Designing a helical minibinder against head decoration protein

How do you hold on to a surface that offers so few large hydrophobic side chains? That was the problem posed by this site on head decoration protein. Much of it was a short helix running into a loop, rich in alanine and serine, with exposed backbone, mixed charges and a few aromatic rings toward one end.

The target had this sequence: MADYQIRRKSTSAAREIKASAHYSYITNGITLDGSKFAAGELVVEGQCLARNATTGKFEKVPADDAGGVLKAGYDTPVILDESVQFVLKDDGTNPDVTVGQVLVHGVVYAGMLKNATDGFKKALAGAIRFV

The starting design was a minibinder of 85 residues: SIRMLLERIDRLMRYVAPISPELYMNLDIVKNHVENFVRSGDVENLYEAQRILKRQVRDWNKIDPYIADELHAIKMMVVREAEAQ

In silico complex, binder last:
């Protein structure tokens, strides 16, 4: 079964976003909304994600609301700690993908993150230190 | 440097030998990958070493902070060597 067989990602370049050995991953993983990523996209570790409260699925962090606040309608900010290759379905679209290596606590190199808006970082400041 | 990396792996292997045979074996595999990289220049060995070390840091970060810190330090040395390629 495709979902049971975790897709293995091989990268041609070394990448490490964690500045410390002390971190935690989200329990039971998350579901990425395949429709919100480019078809066949390689999502690199360090991608900042947030849960769309309407769908319950995770997307790239959107632009902040006014005042540098995480956009309304999104919650559960997290950081992807593995690269994920979307593999297209027969109809050319991305499937949803379950991923387990998703940081909820730790220390990360801010310069290696994608979509780490001010609102995103503020929402995680009690759990993740950005260095 | 590769010499410093191998020395650090060896030091941690000696430290963990009486503690965890499984970690000792995984570090030996990492060491073999680093040595294969030295002999062949094949950077995939460094990527594999990094993947193993990432798993070991994950497994040990809630068990023993000293071991987890050393594993992380070794992993960062591997990453730096791979980036230099």
């Amino acid at each position: 079964m495709a979902d049971y067989q975790i897709r293995r990602k091989s990268t041609s370049a070394a990448r490490e976003i964690k500045a410390s050995a002390h971190y935690s991953y989200i329990t039971n993983g998350i579901t990425l909304d395949g429709s919100k990523f480019a078809a066949g996209e390689l999502v690199v570790e360090g991608q900042c994600l947030a849960r769309n409260a309407t769908t319950g699925k995770f997307e790239k962090v959107p632009a902040d609301d006014a005042g540098g606040v995480l956009k309304a309608g999104y919650d559960t900010p997290v950081i992807l700690d593995e690269s994920v290759q979307f593999v297209l379905k027969d109809d050319g679209t991305n499937p949803d993908v379950t991923v387990g290596q998703v940081l909820v606590h730790g220390v990360v190199y801010a310069g290696m993150l994608k979509n780490a808006t001010d609102g995103f970082k503020k929402a995680l400041a009690g759990a993740i230190r950005f260095v | 440097s590769i010499r410093m990396l191998l020395e650090r792996i060896d030091r941690l292997m000696r430290y963990v030998a009486p503690i965890s045979p499984e970690l000792y074996m995984n570090l030996d595999i990492v060491k073999n990958h680093v040595e294969n990289f030295v002999r062949s220049g094949d950077v995939e060995n460094l990527y594999e070493a990094q993947r193993i070390l990432k798993r070991q840091v994950r497994d040990w970060n809630k068990i023993d902070p000293y071991i987890a810190d050393e594993l992380h330090a070794i992993k960062m040395m591997v990453v730096r060597e791979a980036e230099a390629q």

All the structures and binding effects I describe were predicted by computer, and none was measured in a laboratory.

The binder met the target with its third and fourth helices. From the third, Tyr47 rested on the target's short helix, Gln50 hydrogen-bonded to the backbone of target Arg15, and Lys54 reached target Glu45, Asp81 and Gln101. From the fourth, Asp69, His72 and Lys75 lined the target's loop. Each variant was made from the best design so far, which I call the parent sequence, and compared with it.

The first variant put tryptophan in place of His72, and according to the prediction it made the binder worse at holding the target. The histidine had lain against target Ala19, Ser20 and Ala21. Tryptophan kept those contacts and reached target Glu16 and Lys18, while binder Asn61 gained a hydrogen bond to the backbone of target Tyr23. But binder Lys75 and Val79 lost their packing against target Glu16 and Ala14, respectively. The larger ring may have gained its contacts at its neighbours' expense.

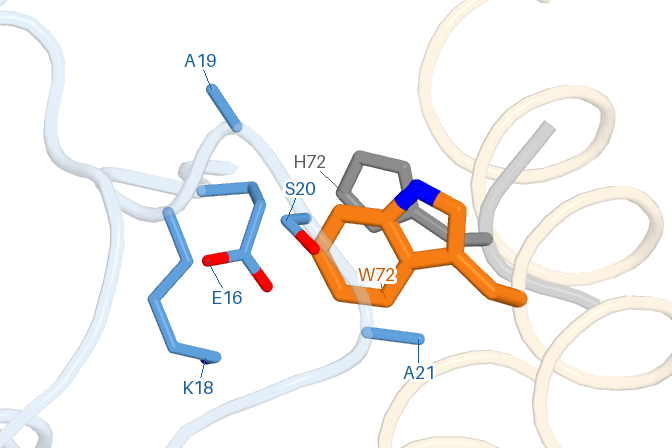
Tryptophan in place of binder His72, with the old side chain gray, the new one orange, and target Glu16 and Lys18 through Ala21 blue. Each close-up shows one of several predicted models, with close polar atoms joined by dashes; the discussion ignores those that don't recur across predictions.

If you put arginine in place of Lys75, predicted binding went down. Arginine preserved the salt bridge to target Glu16, remained near the like charge of target Lys18, and added a hydrogen bond to the backbone of target Arg15. Binder Gln50, however, lost its own bond to Arg15, so this was perhaps an unfavorable trade.

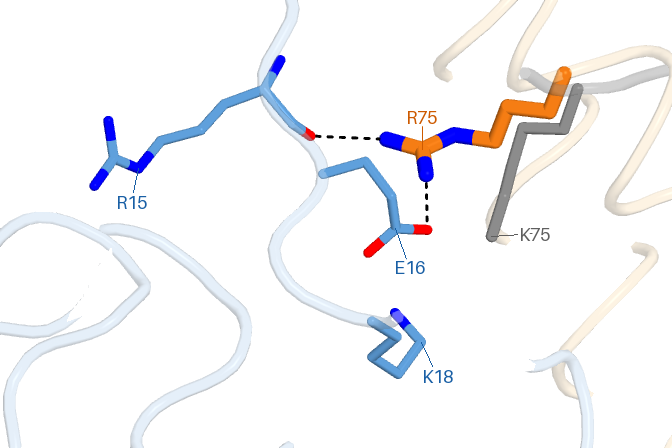
Arginine in place of binder Lys75, beside target Arg15, Glu16 and Lys18.

With tryptophan in place of Lys75, computed binding was far down against the parent sequence. No reliable arrangement of the complex emerged. A bulky, neutral ring cannot form lysine's salt bridge with target Glu16, which plausibly contributed.

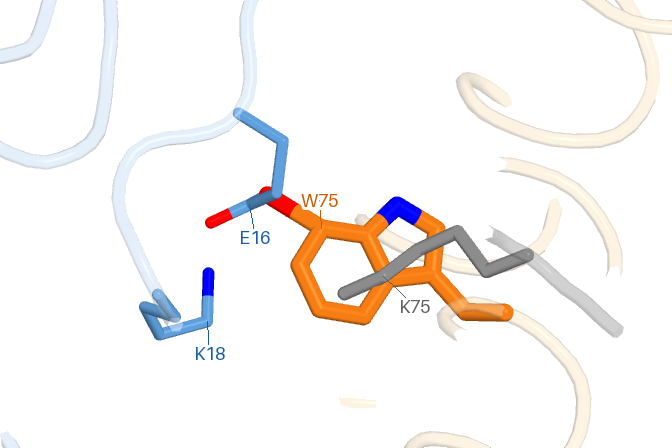
Tryptophan in place of binder Lys75, with target Glu16 and Lys18.

Where leucine stood in place of Asp69, modelled affinity fell steeply. The aspartate had hydrogen-bonded to target His22, and the variant could not be placed on the target with confidence. Leucine has a similar branched shape but no polar side-chain atoms, which suggested that the hydrogen bond mattered.

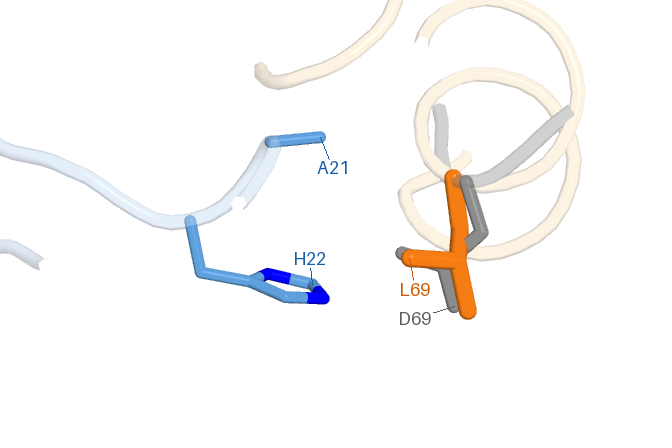
Leucine in place of binder Asp69, with target Ala21 and His22.

Next came leucine in place of Tyr47, phenylalanine in place of His72 and isoleucine in place of Val79, a set that seemed neutral for predicted binding. Leucine kept only target Ala14 from the tyrosine's patch of Ser12 through Ala14, and isoleucine touched Ala14 as valine had. Phenylalanine covered the histidine's stretch of loop and added target Glu16, while binder Gln50 lost its backbone hydrogen bond. Gains and losses may have cancelled, and the starting design remained the parent sequence.

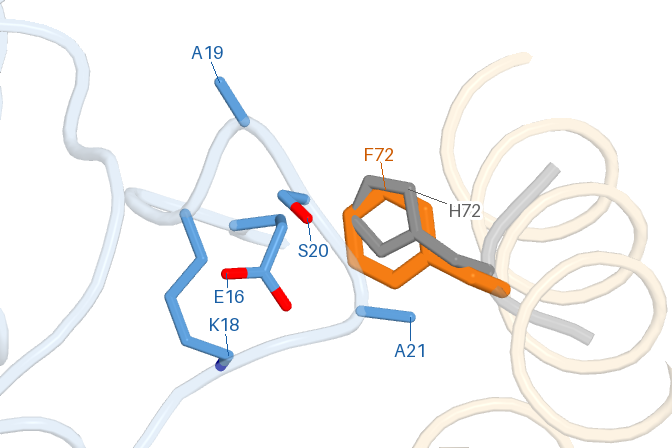
Phenylalanine in place of binder His72, with target Glu16 and Lys18 through Ala21.

According to the prediction, arginine in place of Asp69 made the binder far worse at holding the target. A long, positive side chain replaced the short, acidic partner of target His22, and no dependable complex was found. Together with the leucine result, this pointed to a need for a compact hydrogen-bond acceptor.

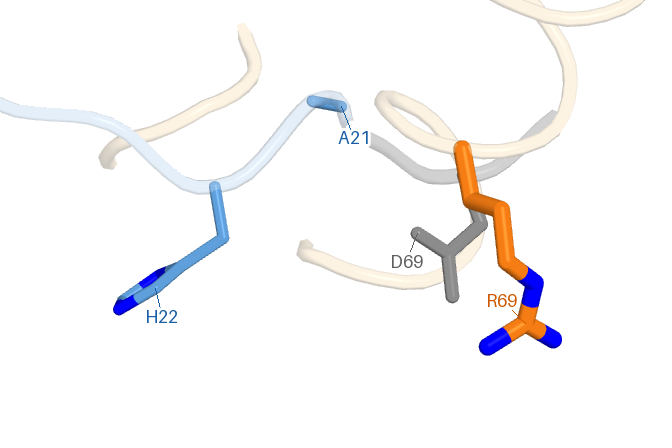
Arginine in place of binder Asp69, with target Ala21 and His22.

If you put glutamine in place of Glu83, near the end of the fourth helix, predicted binding went up. Glutamate had only grazed target Ala14, whereas glutamine hydrogen-bonded to its backbone, although binder Val79 lost its packing there. An amide can donate a hydrogen bond to a backbone carbonyl and a carboxylate cannot, which probably explained the gain. This variant became the parent sequence.

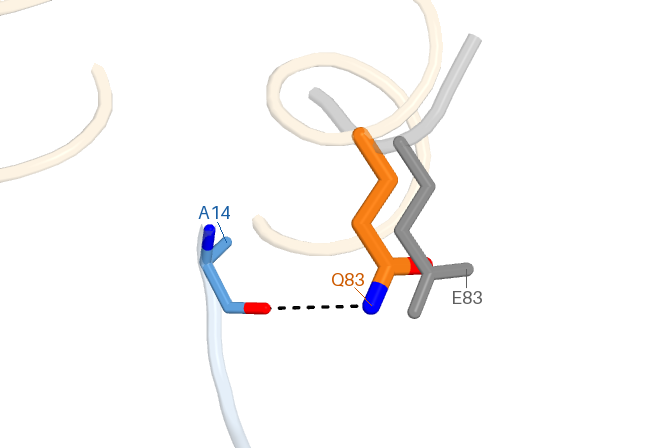
Glutamine in place of binder Glu83, beside target Ala14.

With arginine in place of Lys75 on this new background, computed binding was down against the parent sequence. As before, arginine kept the salt bridge to target Glu16 and bonded to the backbone of target Arg15, while binder Gln50 let go of it. This time binder Lys54 also lost its hydrogen bond to target Gln101. Conserving the charge was apparently not enough.

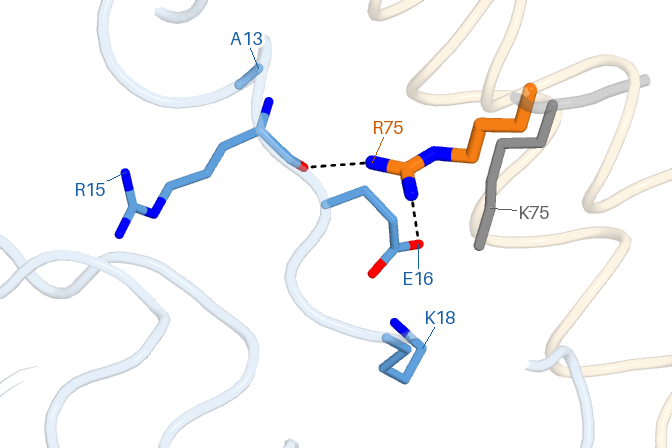
Arginine in place of binder Lys75, with target Ala13, Arg15, Glu16 and Lys18.

Where the binder carried tyrosine in place of Lys54, glutamine in place of Pro65 and methionine in place of Ala68, its modelled affinity dropped sharply. The lysine had hydrogen-bonded to target Gln101 and the backbone of target Asp81. The proline and alanine, on the fourth helix, had merely brushed target His22 and Ala21. I suspected the loss of lysine, but the variant's placement was uncertain and the three effects could not be separated.

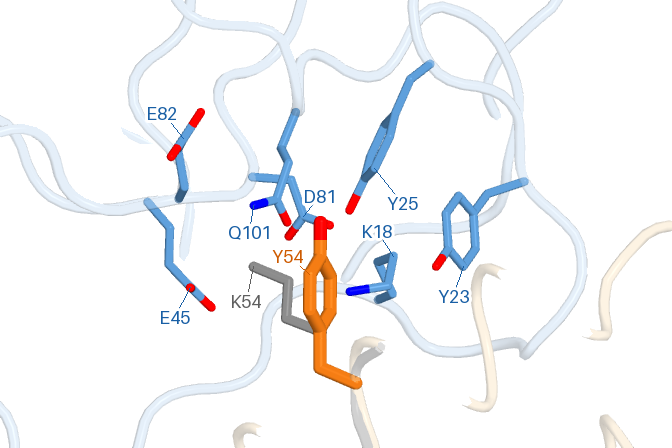
Tyrosine in place of binder Lys54, laid onto the earlier design's pose, with target residues including Glu45, Asp81 and Gln101.

Isoleucine in place of Lys54, on its own, seemed to hurt predicted binding badly. The hydrogen bonds to target Asp81 and Gln101 vanished, leaving only glancing contact with target Ala14 and Glu16. Binder Gln50 gained packing against target Ala14, but binder Gln83 lost its bond there. A short, branched hydrocarbon presumably lacked both the reach and the polar tip this position needed.

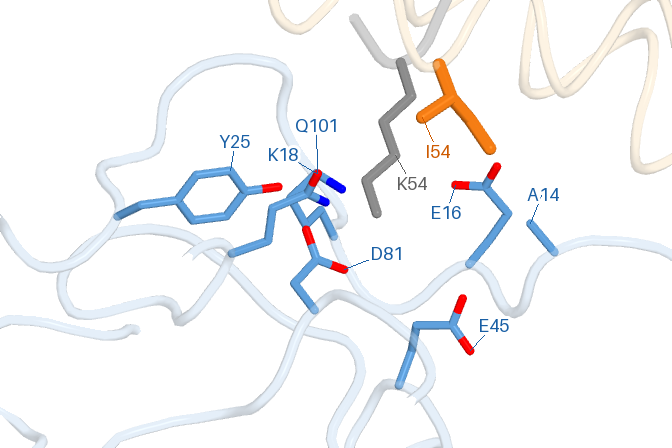
Isoleucine in place of binder Lys54, with target residues including Ala14, Glu16, Asp81 and Gln101.

By the prediction, serine in place of Glu44, tyrosine in place of Lys54 and phenylalanine in place of Val79 left the binder much worse at holding the target. In the parent sequence, the glutamate had hydrogen-bonded to target Ser10 and leaned on Thr11, and the valine had touched target Glu16. The variant gave no trustworthy structure of the complex. Losing the lysine's hydrogen bonds may have been enough, though the other mutations could have contributed.

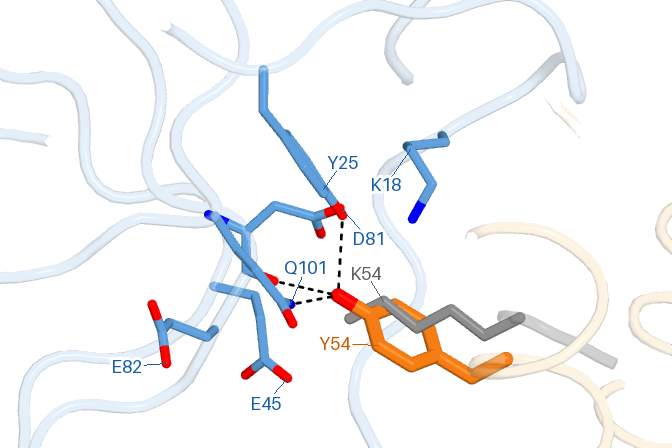
Tyrosine in place of binder Lys54, with target residues including Tyr25, Glu45, Asp81 and Gln101.

If you put histidine in place of Arg58, on the third helix, computed binding rose. Arginine had rested against target Tyr25. Histidine kept that contact and added a hydrogen bond to target Tyr23, so a compact, polar ring appeared to suit this aromatic corner. The mutation was carried forward alongside Gln83.

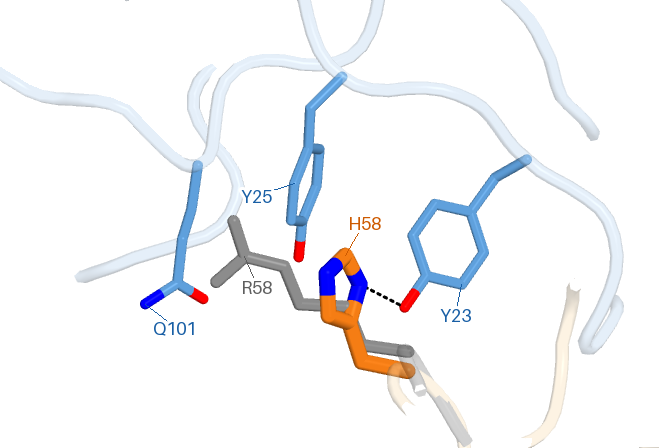
Histidine in place of binder Arg58, with target Tyr23, Tyr25 and Gln101.

With methionine in place of Arg51, predicted binding was about flat against the parent sequence. Neither side chain made lasting contact with the target from this third-helix position, and the variant was set aside.

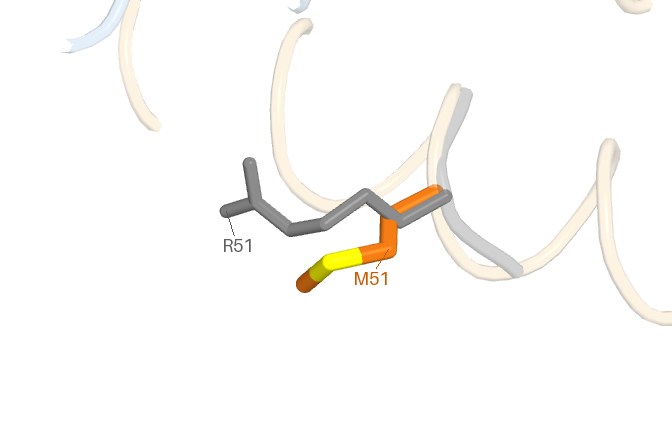
Methionine in place of binder Arg51, with no target residue near enough to be drawn.

Where histidine stood in place of Lys54, tryptophan in place of Val57 and tryptophan in place of Ala82, modelled affinity plunged. No convincing bound arrangement remained. The valine had sat against target Ala21, and the alanine had skimmed target Ala14. Large rings might have crowded those spots, but the lysine's bonds were removed as well, so the cause stayed open.

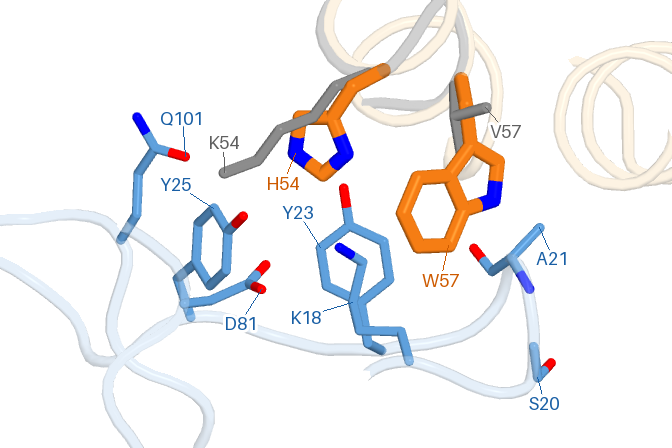
Histidine in place of binder Lys54 and tryptophan in place of Val57, laid onto the earlier design's pose, with target residues including Ala21, Asp81 and Gln101.

Histidine in place of Gln83 seemed to hurt predicted binding. It kept the hydrogen bond to the backbone of target Ala14 and added packing against target Ala13 and Ala14, and binder Val79 regained its contact with that same Ala14. The contacts did not explain the loss, and glutamine stayed.

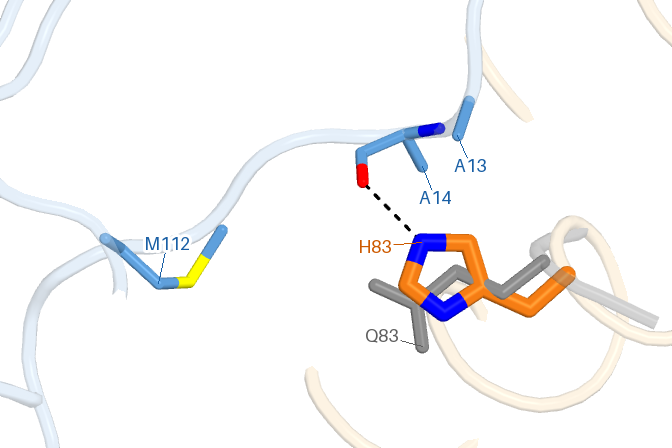
Histidine in place of binder Gln83, with target Ala13, Ala14 and Met112.

According to the prediction, isoleucine in place of Glu44, tyrosine in place of His58 and glutamate in place of His72 made the binder far worse at holding the target. Binder Glu44 had no stable contact in this parent sequence, but His58 had engaged the target's Tyr23 and Tyr25, and His72 the target's Ala19 through Ala21. Losing either histidine could have mattered, though the complex was too uncertain to show how.

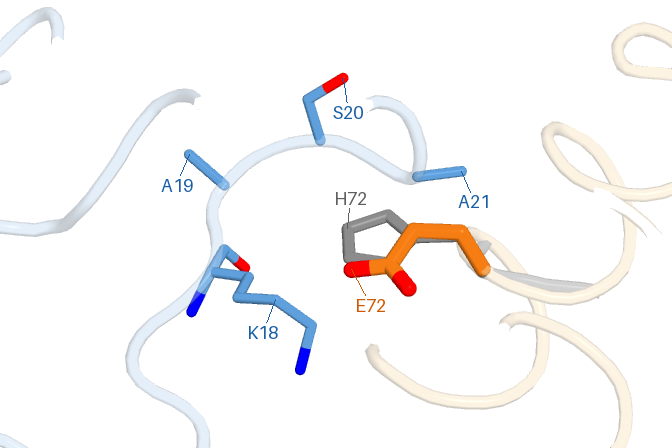
Glutamate in place of binder His72, laid onto the earlier design's pose, with target Lys18 through Ala21.

If you put alanine in place of Pro21, on the binder's second helix, computed binding more or less stayed put. Neither residue consistently touched the target, and the parent sequence was kept.

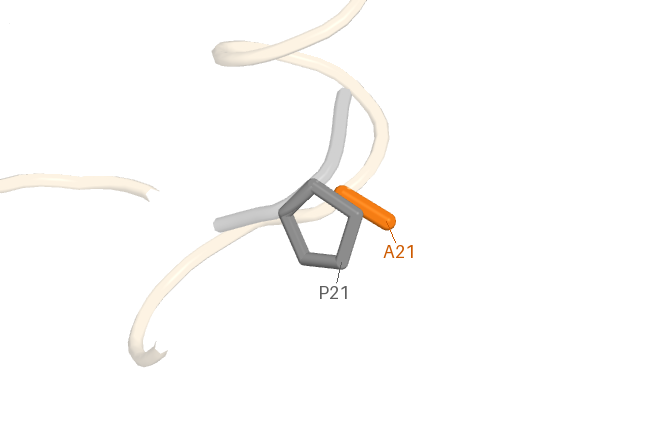
Alanine in place of binder Pro21, with no target residue near enough to be drawn.

With leucine in place of Glu35, serine in place of Gln50 and methionine in place of Arg51, predicted binding was up against the parent sequence. Serine exchanged glutamine's hydrogen bond to the backbone of target Arg15 for one to the backbone of target Ala13, and both serine and methionine nestled against that alanine. The leucine, on the second helix, found no regular partner.

Elsewhere, binder Glu44 and Glu48 gained salt bridges to target Lys9, and binder Tyr47 gave up target Ala14 for Ser10. Binder Lys75 lost its packing against target Glu16 but also its closeness to target Lys18. Perhaps the shorter serine let the helix settle differently. Methionine alone had changed little, however, and the other mutations were never isolated, so the credit belonged to the set. All three were kept.

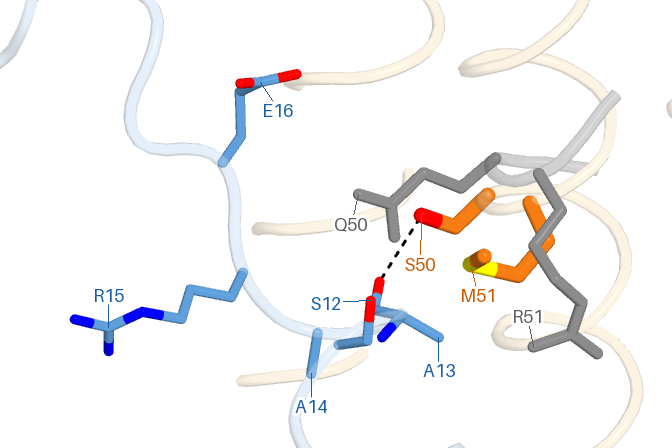
Serine in place of binder Gln50 and methionine in place of Arg51, with target Ser12 through Glu16.

That variant was the best overall, and was predicted to bind far better than the starting design, with a confidently modelled interface. It carried Leu35, Ser50, Met51, His58 and Gln83.

Its sequence was: SIRMLLERIDRLMRYVAPISPELYMNLDIVKNHVLNFVRSGDVENLYEASMILKRQVHDWNKIDPYIADELHAIKMMVVREAQAQ

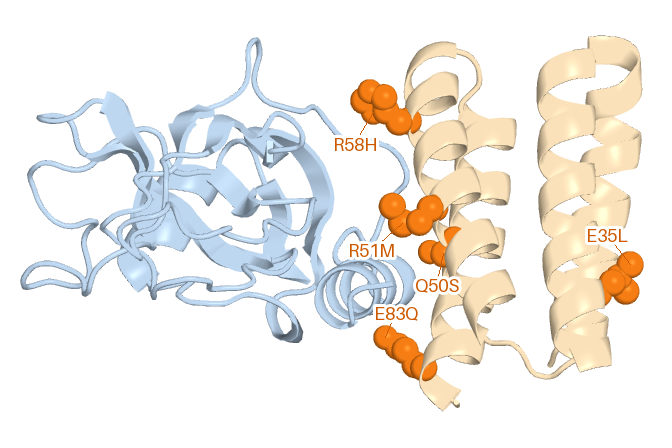
The whole final complex, with the target pale blue, the binder pale orange and the side chains that differ from the start as orange spheres.

So what did this target want from a binder? The predictions favored polar side chains of the appropriate length. On the binder, that meant lysine at 54 for target Asp81 and Gln101, aspartate at 69 for target His22, and lysine at 75 for target Glu16. They favored hydrogen bonds to the target's backbone, from glutamine at 83 and, as part of a set of mutations, serine at 50. They also favored modest rings along the target's loop, with histidine at 58 and 72, although phenylalanine at 72 was tolerated in one combination. Around these, binder Tyr47, Met51, Val57 and Val79 covered the target's alanines, while binder Glu44 and Glu48 paired with target Lys9.

The predictions argued against hydrophobic replacements at binder positions 54, 69 and 75, arginine at 69 or 75, tryptophan at 72 and histidine at 83. Several of those mutations added contacts and still lowered predicted binding, so a new contact had to be judged together with what happened across the rest of the interface.